# A nanobody against a DUF2470 domain

The target was a DUF2470 domain-containing protein from Actinomycetes, or possibly one domain of it.

Target sequence: MNPFTPDVVTAIMRHMNGDHADDCRVICQGLGRQPGATAAAMTGMDAAGMEFEATVDGAPVPVRVPFRATLTERRQVRAEAAWMYRESCALLGVTPRPDAS

Starting nanobody: EVQLLESGGGLVQPGGSLRLSCAASGRTDSIDYIGWFRQAPGKGREFVATIRWINDRTYYGDSVKGRFTISRDNSKNTAYLQMNSLRAEDTAVYYCAAILTARNPIAGREQYGYWGQGTQVTVSS

A model of the two together, with the target as the first chain:
């Protein structure tokens, strides 16, 4: 079903929500089509996409962003998340943060 | 399709309490979030509280944190809003609202799409 174990999903969520919380908001605003989102957090994933909970007008709403392909490895998820962020910046017309981490 | 019916509104003095109920019917097995919004005269609709059905995680608007508690009863498909320490600024029409789980969610565009008719809460000395 989901090729990613719960431990792997939790680790990815911890990384995204800790170090990349602003990226989650941008992804939800762009590819997630919630331009009014003021915050977001990753809540889960499977091989086909990543799930978020965004804050829109103060209320939580679920957001799912599909991956471009079926993913099976953690490094593919890292690369895809980076792409989702950059593509969302392009959709919004904003400059991505420097890749400095 | 889901139908939502609010009850429990009324007139109460400042510092008082009320409990609102939202009974859901129809496709209740698809509820993802069910919660409460309110609208005071001349103002926009404000988020009050919501609960996510699958994990019972609760969320509150800043103006009501610590005073209001949302809960649910799965056996009755009902959400409850316990409102304590009521203030005049809590006067509003309170609407129950829901998000249903989509089978194939539209990419990214979920929102509260099912609404009750509203119940009036008036806090007046």
């Amino acid at each position: 079903m989901n090729p990613f174990t719960p431990d792997v999903v939790t680790a990815i969520m911890r990384h995204m929500n800790g170090d990349h919380a602003d990226d989650c908001r941008v992804i939800c605003q762009g590819l997630g089509r919630q331009p009014g989102a003021t915050a977001a957090a990753m809540t889960g994933m499977d091989a086909a996409g990543m799930e978020f909970e965004a804050t829109v007008d103060g209320a939580p709403v679920p957001v799912r962003v599909p991956f471009r392909a079926t993913l099976t490895e953690r490094r593919q998820v890292r690369a895809e998340a980076a792409w989702m962020y950059r593509e969302s910046c392009a959709l919004l017309g904003v400059t991505p943060r420097p890749d400095a981490s | 399709e889901v139908q939502l019916l609010e009850s429990g509104g009324g007139l109460v003095q400042p510092g008082g309490s009320l409990r609102l109920s939202c009974a859901a019917s129809g496709r209740t097995d698809s509820i993802d979030y069910i919660g409460w919004f309110r609208q005071a005269p001349g103002k926009g609709r404000e988020f009050v509280a919501t609960i996510r059905w699958i994990n019972d995680r609760t969320y509150y608007g800043d103006s009501v944190k610590g005073r209001f508690t949302i809960s649910r009863d799965n056996s009755k498909n009902t959400a409850y809003l316990q409102m304590n320490s009521l203030r005049a600024e809590d006067t509003a029409v309170y609407y129950c609202a829901a998000i249903l789980t989509a089978r194939n969610p539209i990419a990214g565009r979920e929102q509260y799409g099912y609404w009750g008719q509203g119940t009036q809460v008036t806090v007046s000395s």

The site comprised strand residues E53 and A59 to P62, together with loop residues R33, Q34, P35, D57 and G58. Numbering is sequential along each chain and follows no antibody scheme. All structures and binding changes described here were computed, not observed.

At the outset, the binder's Y33, R52 and Y59 made polar contacts with target E53, while its F37, F47 and T50 lay against the stretch from G58 to P60. Its CDR3 reached target R33, Q34 and P60 to P62. Each candidate was compared with the baseline, the best design up to that point.

## A107->S/E110->A

A107->S/E110->A presumably made the binder superior to the starting design. Both positions lie in CDR3, and 107 had no stable contact before or after. A110 kept the glutamate's backbone hydrogen bond to target Q34 and its packing on P62, so neither needed the carboxylate. Shedding that charge may have helped, although the mutations were not separated. This candidate became the baseline.

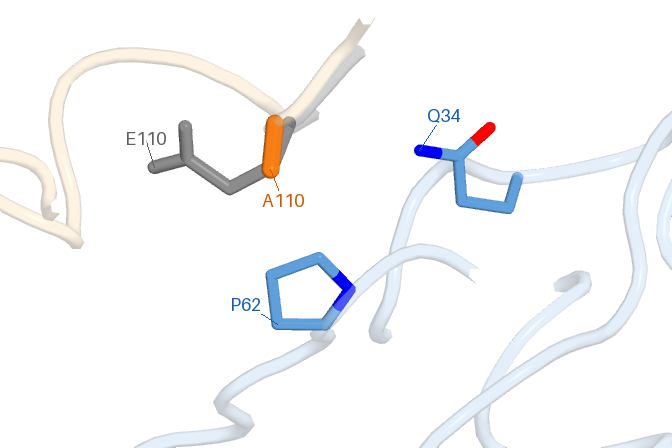
E110->A beside target Q34 and P62, with the old side chain gray, the new one orange and target residues blue. Only one of the repeated predictions is pictured each time, with dashes for its possible hydrogen bonds; some don't hold up in repeat predictions, and the text doesn't count them.

## Y59->I/R109->Q

For Y59->I/R109->Q, predicted affinity fell sharply, and no reliable complex emerged. In the baseline, Y59 of CDR2 hydrogen-bonded to target E53 and lay against P60, while R109 of CDR3 bonded to the backbone of target R33 and rested on Q34. Isoleucine has no hydroxyl to offer, and glutamine is shorter than arginine and uncharged. Either loss could have mattered.

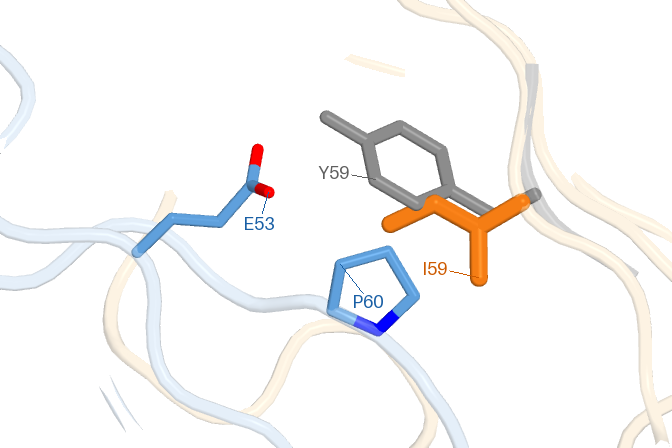
Y59->I, overlaid on the baseline pose, with target E53 and P60.

## Y33->R/P105->D

On this prediction, Y33->R/P105->D would make binding much weaker. Y33 of CDR1 had hydrogen-bonded to target E53 and packed against P60 and P62, and P105 of CDR3 had touched target R64. Although both new charges looked complementary to the target, the candidate could not be placed with confidence. Charge pairing may have been a poor substitute for the packing of two rings.

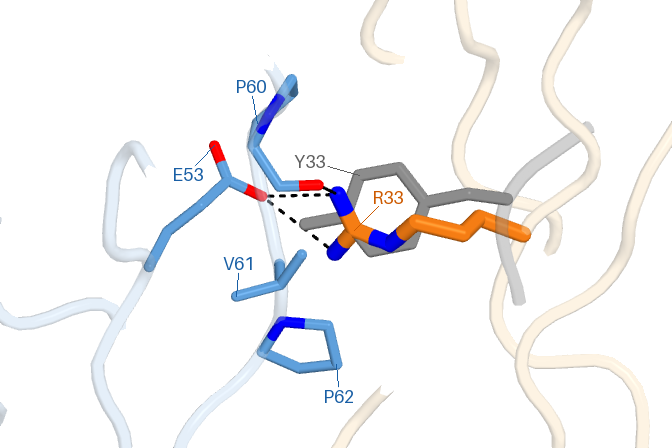
Y33->R with target E53, P60, V61 and P62.

## I99->V/Q111->R

I99->V/Q111->R appeared to impair predicted binding. In CDR3, I99 had covered target V61 and P62, whereas the shorter valine reached only P62. R111 grazed V61, where glutamine had made no lasting contact, and binder Y112 gained packing on target A59. These additions apparently did not repay the thinner hydrophobic contact at 99.

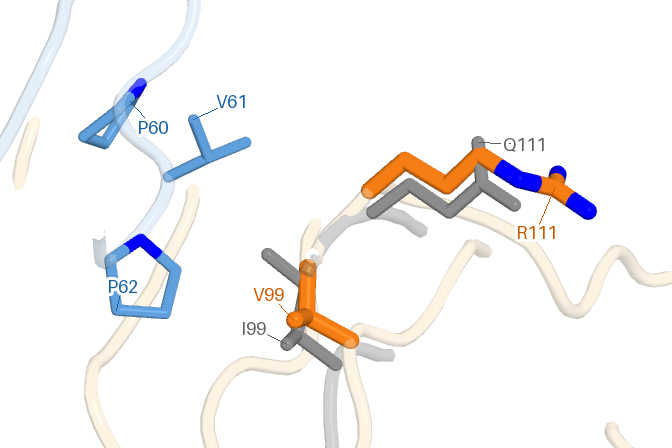
I99->V/Q111->R with target P60, V61 and P62.

## D32->H/I99->L

The D32->H/I99->L variant was predicted to engage the target far less strongly than the baseline, and its placement was uncertain. D32 of CDR1 had only brushed target P62. Leucine matches isoleucine in size but branches farther from the backbone, so it may have fitted V61 and P62 poorly. The histidine could equally have been responsible.

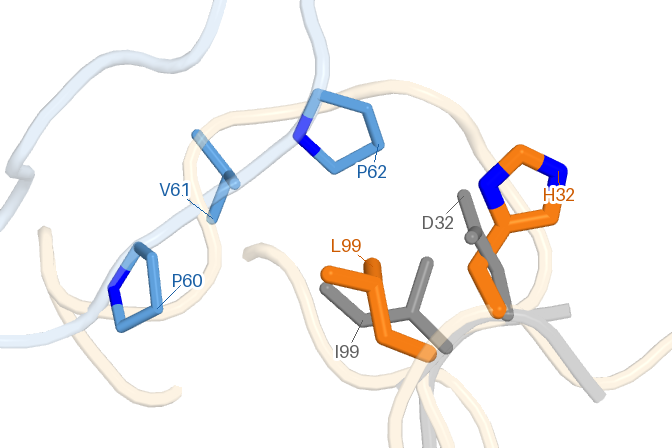
D32->H/I99->L, overlaid on the baseline pose, near target P60, V61 and P62.

## R109->P/A110->D

R109->P/A110->D presumably left the binder far inferior to the baseline, with no dependable binding geometry. These neighbors had hydrogen-bonded to target R33 and Q34. Proline removes the arginine's donors and constrains the backbone, while aspartate returns a negative charge to 110. Either could have unsettled this part of CDR3.

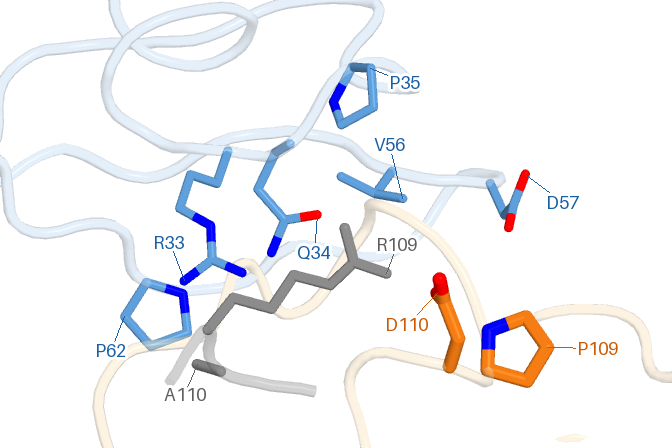
R109->P/A110->D, overlaid on the baseline pose, near target R33, Q34, D57 and P62.

## Y33->K/I99->A

With Y33->K/I99->A, computed affinity dropped steeply, and the model found no convincing complex. Both original side chains had packed on target P62, with Y33 also covering P60 and I99 covering V61. A flexible lysine and a small alanine probably left much of this nonpolar surface uncovered.

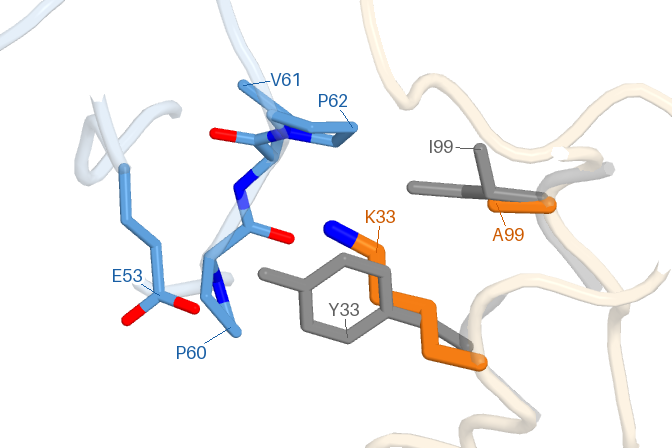
Y33->K/I99->A, overlaid on the baseline pose, with target E53, P60, V61 and P62.

## D32->Y/R109->Y

According to the model, D32->Y/R109->Y would weaken binding greatly, and no trustworthy arrangement was found. One tyrosine replaced a small acid at the edge of target P62, and the other replaced the arginine bonded to target R33's backbone. Crowding or the loss of that bond could account for the result.

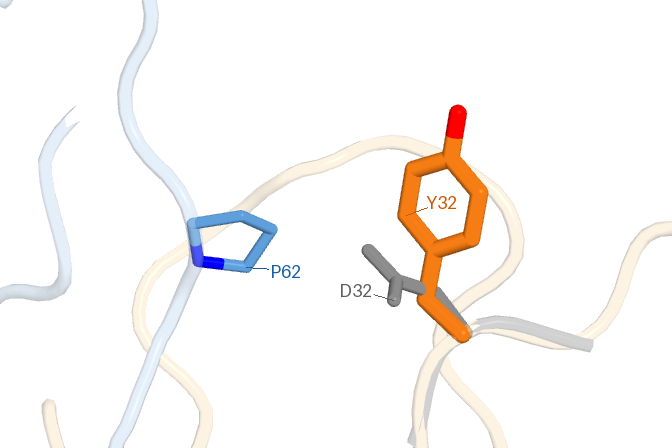
D32->Y, overlaid on the baseline pose, beside target P62.

## I34->M/R103->G

I34->M/R103->G appeared to impair binding severely, leaving the predicted complex ill defined. Neither binder I34 in CDR1 nor R103 in CDR3 had touched the target consistently, so the contacts offered no explanation. An indirect effect, such as glycine loosening CDR3, was possible.

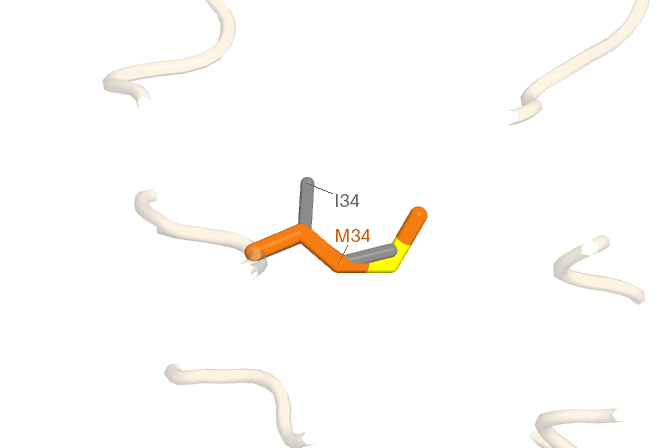
I34->M, overlaid on the baseline pose, with no target residue close enough to draw.

## I34->Q/W53->Y

The I34->Q/W53->Y variant was expected to engage the target more strongly than the baseline. Binder positions 34 in CDR1 and 53 in CDR2 had no persistent target contact before or after, so the gain was not explained by contacts. They adjoin the binder's Y33 and R52, and might have influenced how those loops sat. Both mutations were carried into the new baseline.

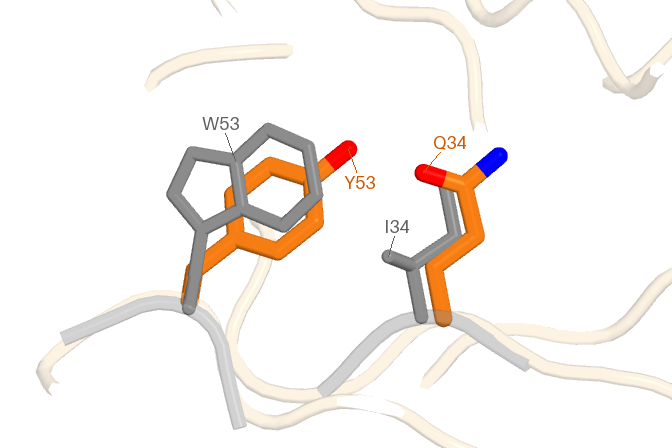
I34->Q/W53->Y, with no target residue near enough to be shown.

## T50->I/Y112->W

In terms of binding, T50->I/Y112->W presumably made a much poorer design, one the model could not position reliably. T50 of CDR2 had packed on target P60, and Y112 of CDR3 by now only skimmed target A59, P60 and V61. Both replacements were larger and may have crowded this strand.

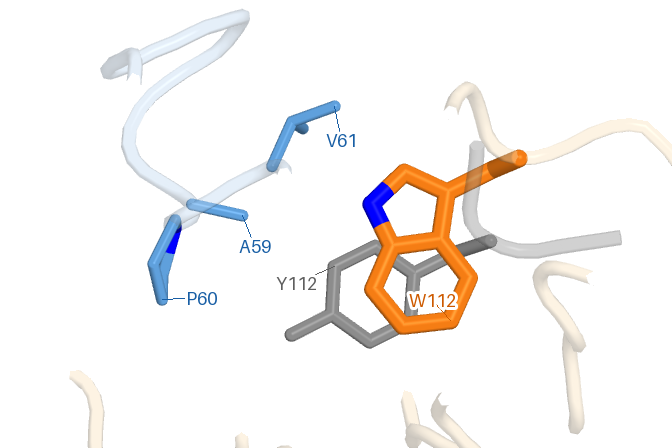
Y112->W with target A59, P60 and V61.

## D32->Y/G108->R

For D32->Y/G108->R, predicted affinity fell far below the baseline, with no credible complex. D32 had lain at the margin of target P62, and G108 of CDR3 had made no stable contact. Lost contacts explained little, but glycine permits backbone angles that other residues resist, and the loop may have relied on them.

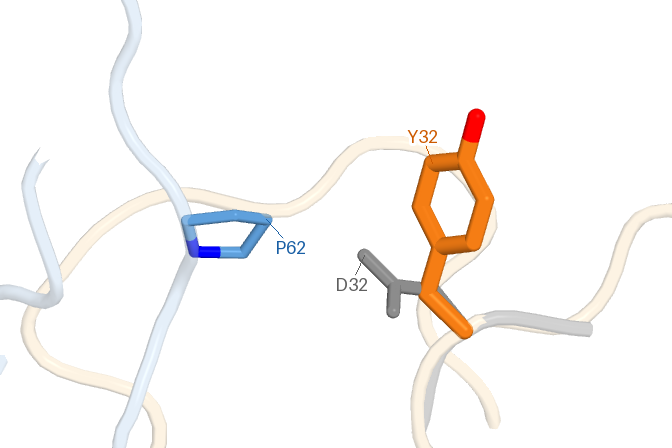
D32->Y, superposed on the baseline pose, next to target P62.

## G108->K/R109->H

On this prediction, G108->K/R109->H would make binding far weaker, and the orientation remained unresolved. The pair gave up the flexible glycine along with the arginine that met target R33 and Q34. Histidine is shorter and usually neutral, and moving the positive charge to 108 apparently did not compensate.

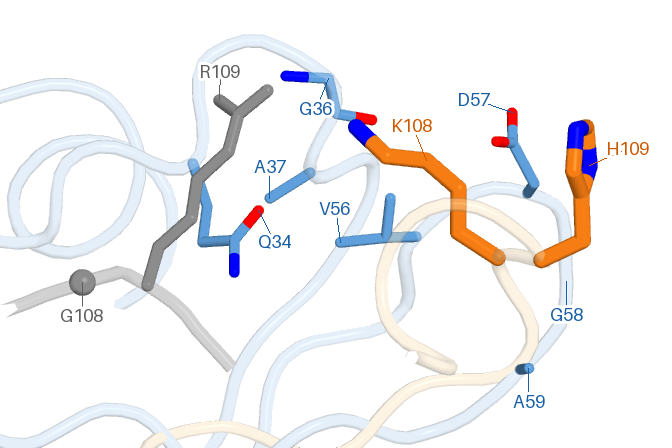
G108->K/R109->H, overlaid on the baseline pose, near target Q34, V56, D57 and G58.

## Y33->T/A110->Q

Y33->T/A110->Q appeared to damage predicted binding badly, and no firm placement resulted. Threonine retains a hydroxyl but probably could not span target E53, P60 and P62 as tyrosine had. Glutamine added bulk where A110 met target Q34 and P62, although the similarly sized glutamate had fitted there originally.

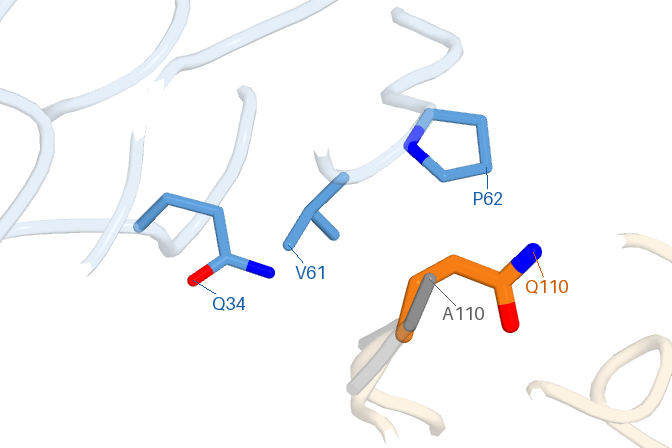
A110->Q with target Q34, V61 and P62.

## A110->W/Y112->L

The A110->W/Y112->L variant engaged the target much less strongly in the model, without a well-defined geometry. Tryptophan may have been too large for the alanine's place by target Q34 and P62. Leucine meanwhile removed the aromatic ring that had skirted target A59 to V61.

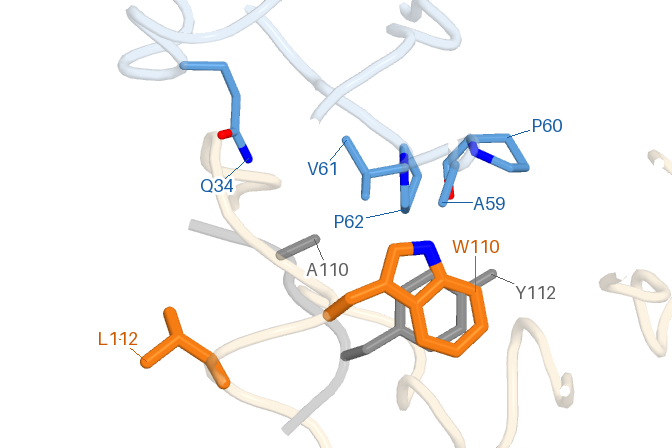
A110->W/Y112->L, overlaid on the baseline pose, with target Q34 and A59 to P62.

## Y59->W/G108->D

Y59->W/G108->D presumably made the binder markedly inferior, and its position on the target could not be established. Tryptophan is aromatic but lacks the hydroxyl with which Y59 could bond to target E53 while lying on P60. The noncontacting G108 was also replaced again, so the cause remained ambiguous.

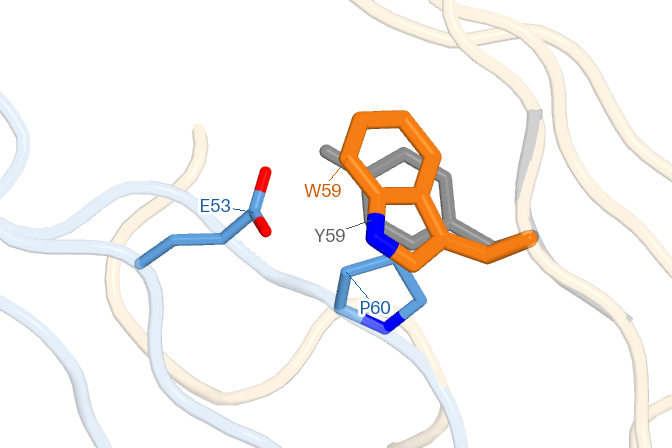
Y59->W, overlaid on the baseline pose, with target E53 and P60.

## D32->I/A110->T

For D32->I/A110->T, computed affinity declined heavily, and no reliable complex formed. Both mutations placed branched side chains near target P62, which D32 had brushed and A110 had packed against. D32 may have supported CDR1 in a way its slight contact did not reveal, but this pair alone could not show that.

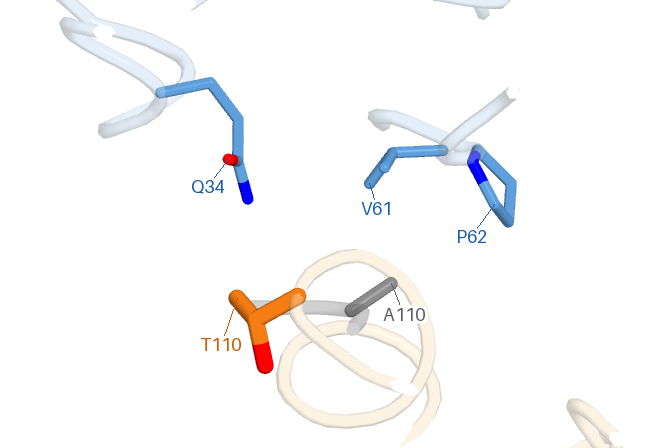
A110->T with target Q34, V61 and P62.

## I106->V/A110->T

By the model's estimate, I106->V/A110->T would leave binding about the same. Position 106 in CDR3 made no regular contact with either side chain, and T110 preserved the backbone bond to target Q34 and the packing on P62. Threonine could therefore be accommodated, which suggested that D32->I had caused the preceding loss. The baseline was retained.

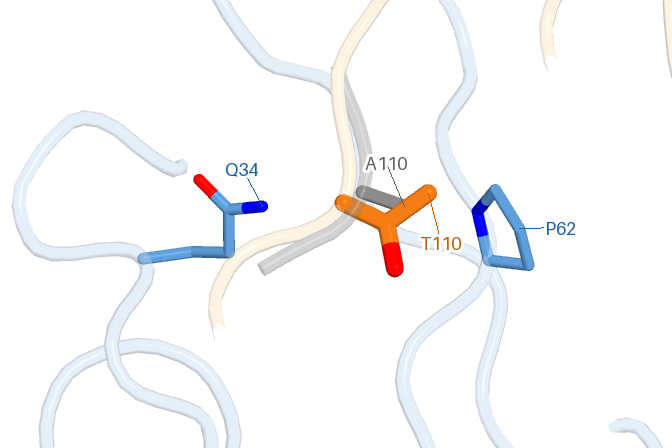
A110->T beside target Q34 and P62.

## Y33->F/Y59->A

Y33->F/Y59->A appeared to impair predicted binding greatly. Both tyrosines' hydrogen bonds to target E53 disappeared. F33 kept contact only with P62, and the alanine at binder position 59 only with P60. Binder R57 gained a salt bridge to E53, and Y112 a hydrogen bond to the backbone of P60, but these apparently could not replace the tyrosines' combined bonding and packing.

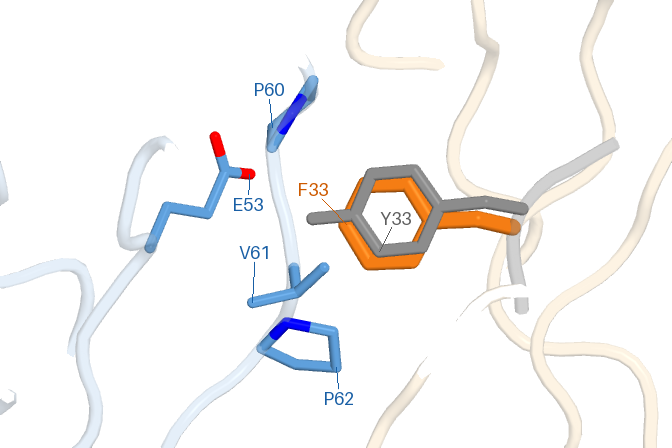
Y33->F with target E53, P60, V61 and P62.

## The resulting design and its recognition of the target

The best design carried I34->Q/W53->Y/A107->S/E110->A. It was predicted to bind far better than the starting nanobody, with moderate confidence in the modelled interface.

Final sequence: EVQLLESGGGLVQPGGSLRLSCAASGRTDSIDYQGWFRQAPGKGREFVATIRYINDRTYYGDSVKGRFTISRDNSKNTAYLQMNSLRAEDTAVYYCAAILTARNPISGRAQYGYWGQGTQVTVSS

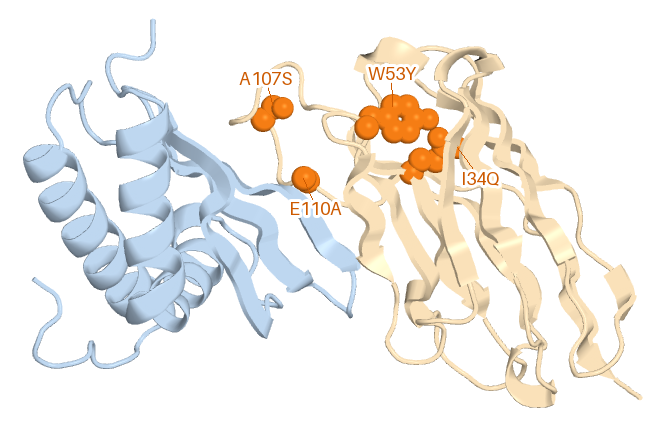
The final complex, with the target pale blue, the binder pale orange and the side chains that differ from the start as orange spheres.

The predictions favored tyrosines at binder positions 33 and 59, each donating a hydrogen bond to target E53 while packing on proline. Isoleucine at 99 covered target V61 and P62, T50 lay against P60, and the framework's F37 and F47, which were never varied, covered G58 to P60. At the target's R33 and Q34, the preferred arrangement was arginine at 109 followed by a small neutral residue, alanine or threonine, bonding through its backbone.

The predictions argued against removing either tyrosine, shortening or reshaping I99, replacing R109, or putting an acid or a very large residue at 110. Candidates that altered binder D32, G108 or Y112 also fared poorly despite those residues' sparse contacts. Because mutations always came in pairs, these preferences remain inferences rather than the measured effects of single side chains.